Single changes to a minibinder against a Streptomyces PucR family regulator

The starting design was a 66-residue helical minibinder modelled against a PucR family transcriptional regulator from Streptomyces. Its first helix lay along a target helix, while its second and third gathered around that helix's beginning and the neighbouring loops. All structures and binding changes reported here were predicted by computation, not measured.

Target sequence: MSAVDEQAAAPTAPAAEDPIDVGTIEATIAAALRSGTSSMHAGEIVDLERMLRGHIALLLPSARQAAERLWRGGIDWHRRTARLDGIERQTRQGLGDSTFSGLVQVQLLARDCLWLLDEYTMRVAP

Starting design: SAEQERLFRQLGRLADRFEDYDEELPAFVARLGPEGREQARAFYRWIRREDRAPRFARVLRRVFGR

Backbone model:
């Protein structure tokens, strides 16, 4: 009686198995949604924008993959694809020339990031 | 100006994400420090002069008056 055959491991297993730290992303979103309170400095706005763009970049591929499982002739596919395209465009807009425009951008990114995170957590922990 | 046009589009997208626009936009503006608040006021004056965004003007009027 032979021992159980050992499964061949994939030679290039990516390190992507644990890239989504939901707690860290939630903390960034919470900080961003409270931004603008009193005298937030420009460096803090830049840091929040940078972190949110990074989180969105981590979440977008999973969201696109989920959307690809929908029927391409259906309204849901078009709505989700348009939403994801809009999120991608928004992350490339930058902070603009004023504190107000920067805070508007951070608010937009935070809400987009929250939407992506909620979709992600529903997929992995229904 | 080009920045005000950009702000108009960005704020429109943000407004679309609010669940309660009439509460959330004024609250966001009310939280701003002095610099951000003055920039928001300049934007409010711009949309009034241009007569382009009555929904923004209506809500921001509660913050800035007139």
């Amino acid at each position: 009686m032979s021992a159980v055959d050992e499964q061949a491991a994939a030679p290039t297993a990516p390190a992507a198995e644990d890239p989504i730290d939901v707690g860290t992303i939630e903390a960034t979103i919470a900080a961003a949604l409270r931004s603008g309170t009193s005298s937030m400095h420009a460096g803090e706005i830049v840091d929040l924008e940078r972190m949110l763009r990074g989180h969105i970049a981590l979440l977008l591929p999973s969201a696109r993959q989920a959307a690809e499982r929908l029927w391409r002739g259906g309204i849901d596919w078009h709505r989700r694809t348009a939403r994801l395209d809009g999120i991608e465009r928004q992350t490339r807009q930058g902070l603009g020339d004023s504190t107000f425009s920067g805070l508007v951008q951070v608010q937009l990114l935070a809400r987009d990031c929250l939407w992506l995170l909620d979709e992600y957590t529903m997929r992995v922990a229904p | 100006s080009a920045e005000q046009e950009r702000l108009f589009r960005q704020l429109g997208r943000l407004a679309d994400r609010f669940e309660d626009y009439d509460e959330e936009l004024p609250a966001f503006v009310a939280r701003l420090g002095p610099e951000g608040r003055e920039q928001a006021r300049a934007f409010y004056r711009w949309i009034r002069r241009e007569d382009r965004a009555p929904r923004f003007a209506r809500v921001l009027r509660r913050v800035f008056g007139r």

The first mutant, L7Y, changed a first-helix leucine that packed against target Phe100 and Ser101. Relative to the starting design, predicted binding deteriorated sharply. No reliable bound arrangement emerged, which suggested that the site could not accommodate a larger, polar-tipped ring.

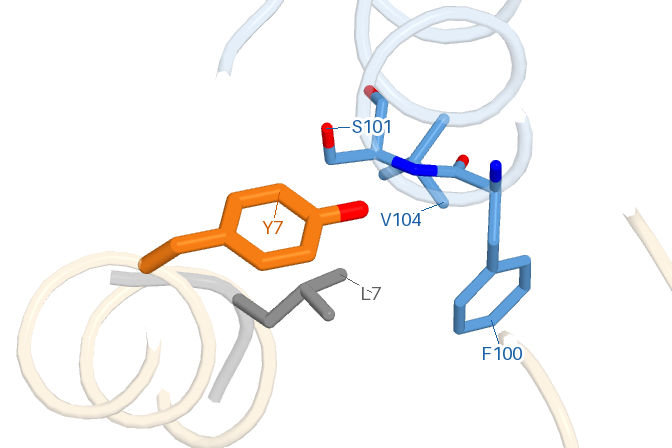
L7Y laid onto the earlier design's pose beside target Phe100, Ser101 and Val104, with the old side chain gray, the new one orange and target residues blue. Only one of the repeated predictions is pictured each time, with dashes for its possible hydrogen bonds; a bond that most other predictions lack is treated as absent in the text.

E24W replaced a second-helix glutamate that formed a salt bridge with target Arg111. In a word, the prediction was neutral, and the change was not kept. Trp24 lay against target Gln107 and binder Gln10 gained hydrogen bonding to target Ser101, perhaps offsetting the lost ion pair.

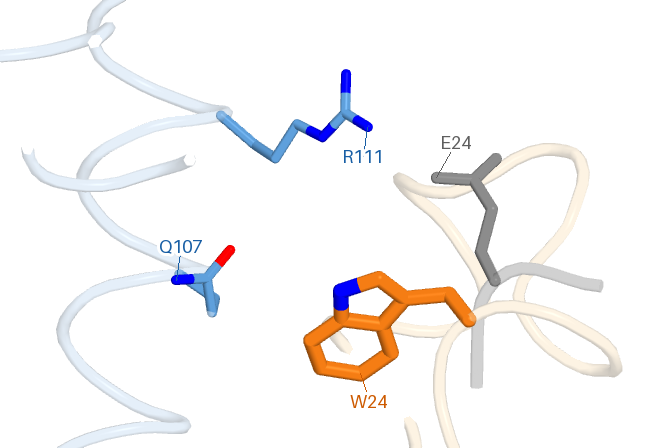
E24W with target Gln107 and Arg111.

E3W changed a first-helix glutamate resting against the like-charged target Asp97. Predicted affinity stayed level, and Glu3 was retained. The tryptophan only grazed Asp97, which now paired with binder Arg6, so the original repulsion had probably cost little.

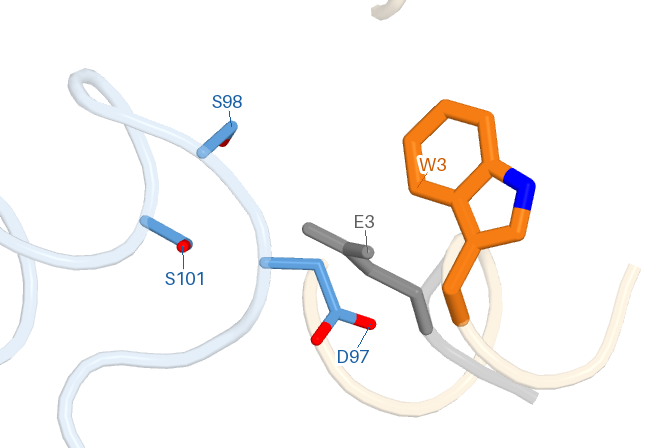
E3W with target Asp97, Ser98 and Ser101.

R13L removed a first-helix arginine that hydrogen-bonded to target Gln90. Modelled binding was preserved, and the starting design remained the best so far. Leu13 settled against target Leu108, apparently trading a polar contact for a hydrophobic one of similar value.

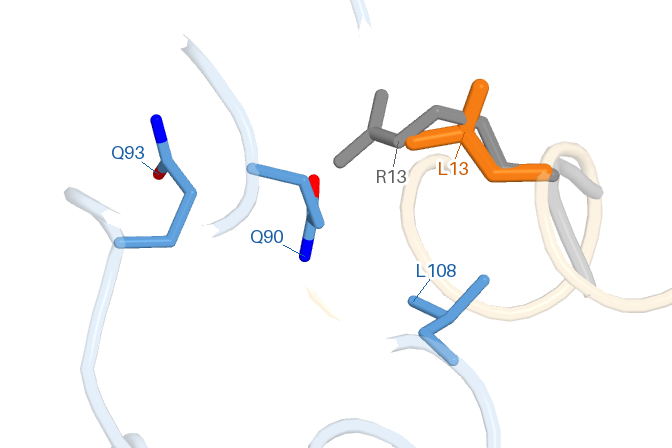
R13L with target Gln90, Gln93 and Leu108.

R31Q changed a second-helix arginine that hydrogen-bonded to the backbone of target Leu33 and paired main chain to main chain with target Ser38. With this change in place, predicted binding was weaker. Gln31 kept the Ser38 pairing but bonded to target Thr37 instead of Leu33, possibly because it lacked arginine's reach.

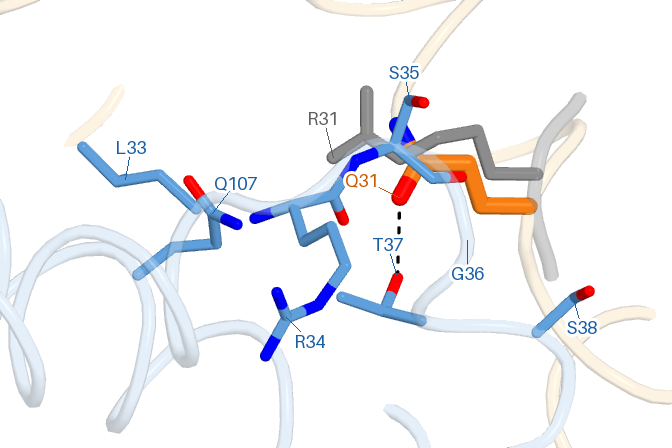
R31Q with the target stretch from Leu33 to Ser38, and Gln107.

A40K lengthened a third-helix alanine that touched target Phe100. The binder's predicted hold was far weaker, and the complex could not be modelled with confidence. A long, charged side chain probably did not fit where a methyl group had met the ring.

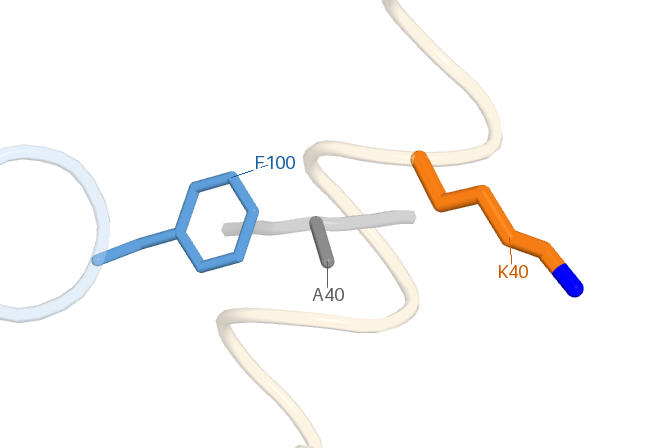
A40K with target Phe100.

L32K altered a leucine in the loop after the second helix, also in contact with target Phe100. Against the best design so far, computed binding worsened greatly. Again there was no dependable pose, consistent with the cost of burying a charge against an aromatic side chain.

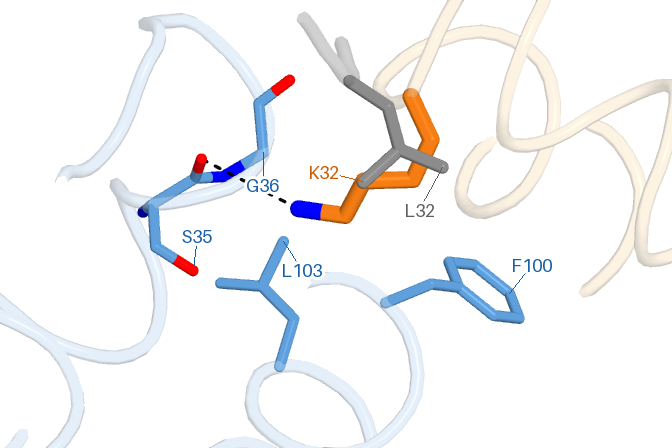
L32K with target Ser35, Gly36, Phe100 and Leu103.

Q39K replaced a third-helix glutamine that lay against target Ser98 and Thr99 and hydrogen-bonded to the backbone of Thr99 and Phe100. The predicted result was much worse. Lys39 merely packed on Phe100, while binder Glu35 and Phe43 lost their contacts with target Thr99 and Phe100, respectively. Lysine cannot accept hydrogen bonds as an amide can, which may have loosened this region.

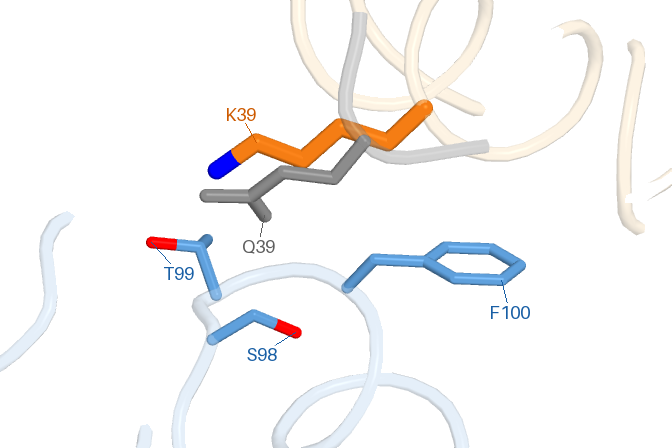
Q39K with target Ser98, Thr99 and Phe100.

R31E put an acid in place of the arginine that bonded to target Leu33 and Ser38. Predicted affinity fell. Glu31 kept the Ser38 pairing and engaged target Ser35, Gly36 and Thr37, but, like glutamine, missed Leu33. The shared loss suggested that arginine's length and hydrogen-bond donors suited this loop.

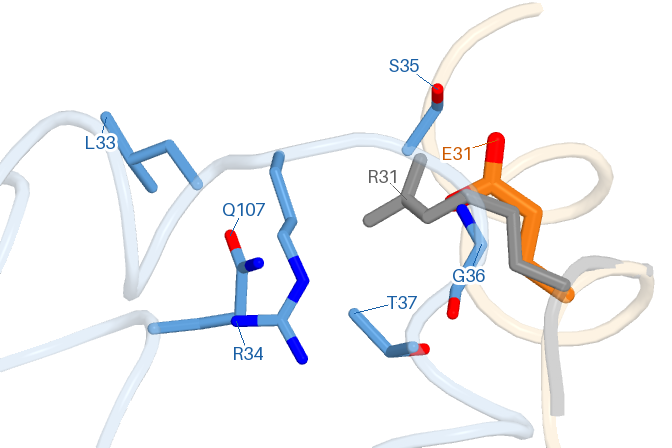
R31E with the target stretch from Leu33 to Thr37, and Gln107.

F28M changed a second-helix phenylalanine nestled against target Phe100, Leu103, Val104 and Gln107. Computed binding was maintained, and the change was not adopted. Met28 reached all of these except Phe100, so a flexible hydrophobic chain seemed an adequate substitute for the ring.

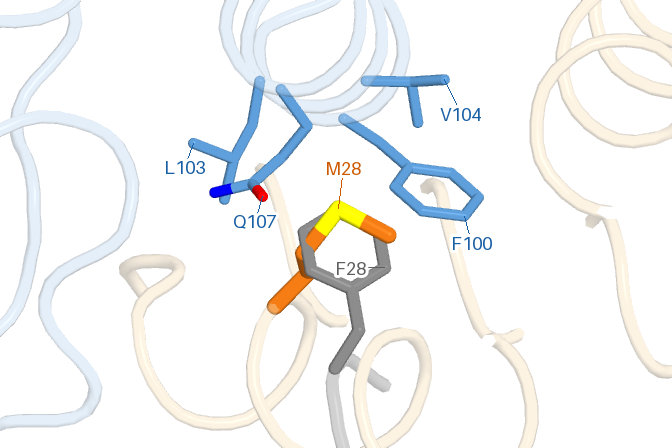
F28M with target Phe100, Leu103, Val104 and Gln107.

R17L replaced a first-helix arginine that packed against target Leu108 and Arg111 and formed a salt bridge with Asp112, but sat near the like-charged Arg83. Predicted binding was stronger, and this mutant became the best design so far. Leu17 lay against Arg111. Removing a positive charge from between target arginines probably outweighed the lost salt bridge, although binder Arg13 now approached Arg83.

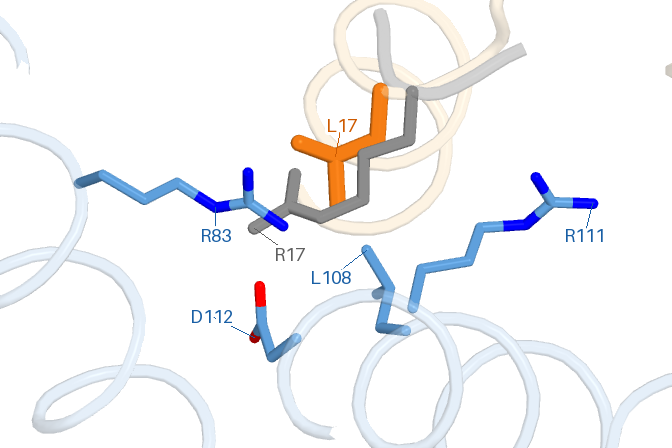
R17L with target Arg83, Leu108, Arg111 and Asp112.

On that background, Q39L replaced the glutamine that bonded to the backbone of target Thr99 and Phe100. The modelled hold on the target weakened. Leu39 packed against Phe100 but, like lysine, made no hydrogen bond there, again pointing to the value of the amide.

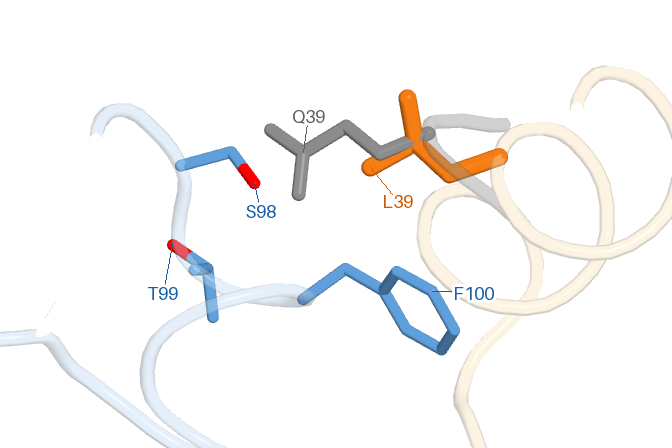
Q39L with target Ser98, Thr99 and Phe100.

R13E reversed the charge of an arginine that, besides lying near target Arg83, now bonded to Gln90, touched Leu108 and formed a salt bridge with Asp112. Relative to the best design so far, predicted binding deteriorated. Glu13 bonded to target Gln93 and still touched Leu108, but lost Gln90 and Asp112. Leucine had been tolerated here while binder Arg17 paired with Asp112, so the penalty may have come from leaving that aspartate unpaired and bringing another acid near it.

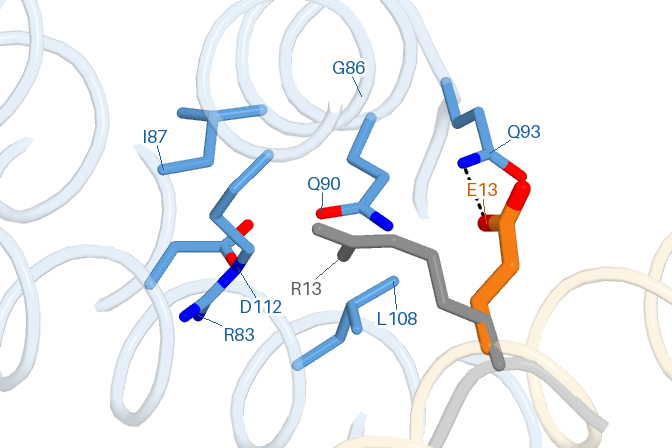
R13E with target residues including Arg83, Gln90, Gln93, Leu108 and Asp112.

A53S changed a loop alanine that made no consistent contact with the target. The prediction came out better, and the change was carried forward alongside R17L. Ser53 also stayed clear of the target, so the contacts did not explain the gain.

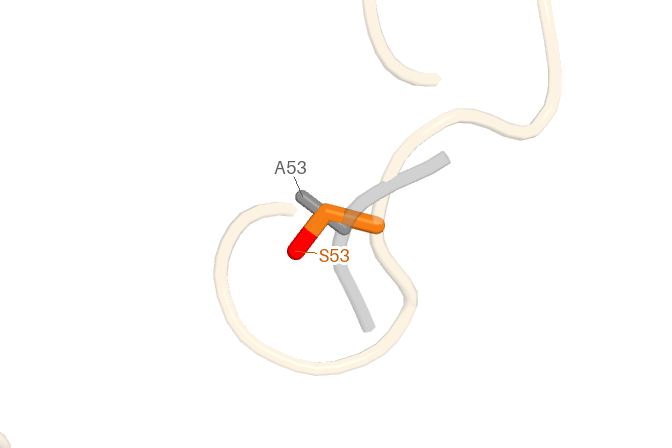
A53S, with no target residue close enough to be drawn.

F18M replaced a phenylalanine in the loop after the first helix that rested on target Arg111. Predicted affinity rose, and the change joined the best design so far. Met18 only brushed Arg111, while binder Phe28 gained contact with target Thr37 and binder Gln39 packed against target Phe100. The more flexible side chain may have let the binder settle differently, although some first-helix hydrogen bonds to the target were lost.

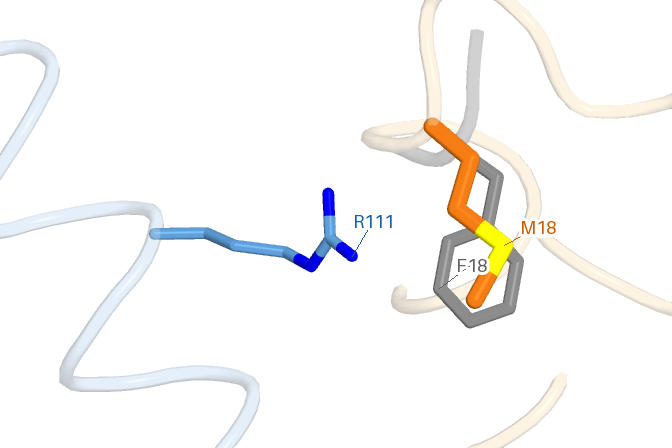
F18M with target Arg111.

P26A changed a second-helix proline with no lasting target contact. Modelled binding was greatly diminished. Ala26 made no steady contact either, but binder Phe28 shifted from target Thr37 to Phe100. The proline may have helped to position this helix, though the contacts alone did not account for so large a loss.

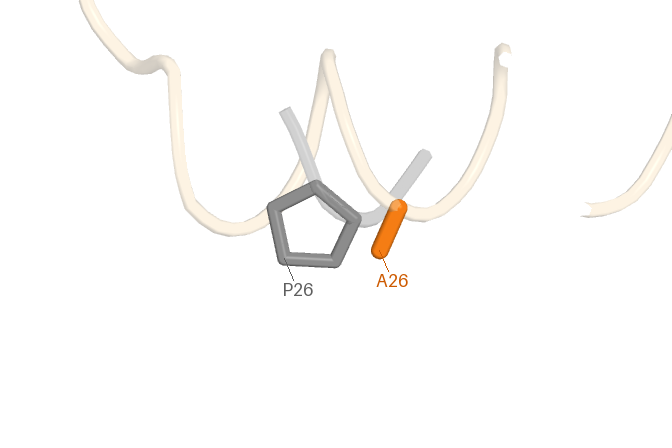
P26A, with no target residue near enough to be drawn.

I47L exchanged a third-helix isoleucine that had no regular contact with the target. Predicted binding was about the same, and Ile47 was kept. Leu47 likewise stayed off the interface, and its similar size and hydrophobicity probably preserved the binder's own packing.

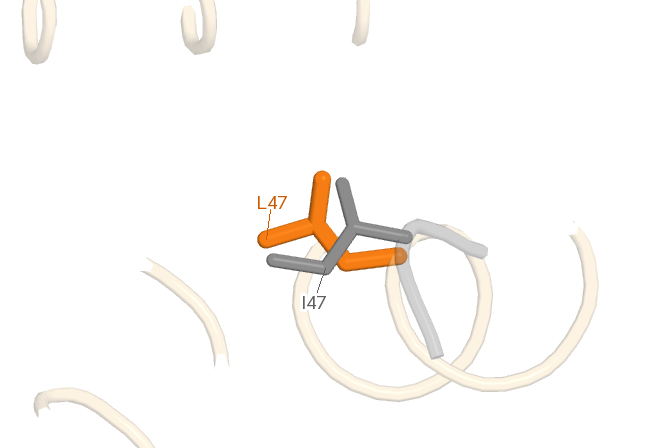
I47L, with no target residue within drawing range.

L17E placed an acid where the leucine lay against target Arg111. The binder's predicted hold was far weaker, and Leu17 was retained. Glu17 formed a salt bridge with target Arg83 but gave up the packing on Arg111, and may have been repelled by nearby Asp112. Since leucine had outperformed both arginine and glutamate, this patch of mixed charge appeared to suit a nonpolar side chain.

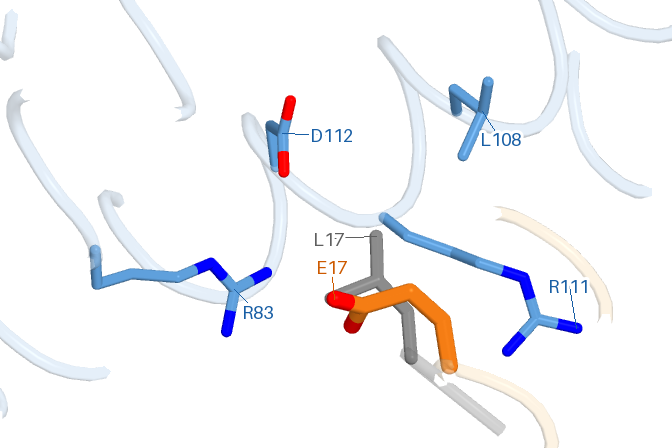
L17E with target Arg83, Leu108, Arg111 and Asp112.

The best design overall carried R17L, F18M and A53S. It was predicted to bind far better than the starting design, with a confidently modelled interface.

Final design: SAEQERLFRQLGRLADLMEDYDEELPAFVARLGPEGREQARAFYRWIRREDRSPRFARVLRRVFGR

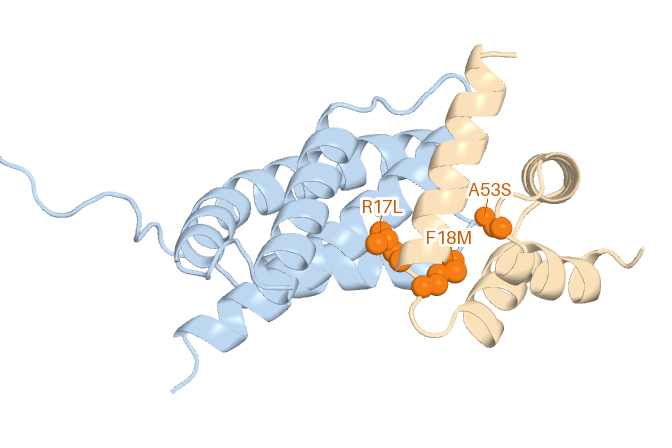
The final complex, with the target pale blue, the binder pale orange and the side chains that differ from the start as orange spheres.

The predictions favored a close, uncharged fit around target Phe100 and the helix bearing Val104 and Leu108. Binder Leu7, Leu11, Leu14 and Leu32 carried this hydrophobic surface, and Gln10 bonded to target Gln105, although positions 10, 11 and 14 were never varied. Near target Phe100, tyrosine at binder position 7 and lysine at 32, 39 or 40 were the choices to avoid. Glutamine was preferred at binder position 39 and arginine at 31, probably for their hydrogen bonds to the target backbone.

At the charged patch of target Arg83, Arg111 and Asp112, the predictions favored leucine at binder position 17, methionine at 18 and arginine over glutamate at 13. Glutamate at 17 was strongly disfavored despite its salt bridge. Binder positions 3 and 24 tolerated tryptophan, 28 methionine and 47 leucine, all without gain. Away from the interface, the predictions favored keeping binder Pro26 and adopting Ser53.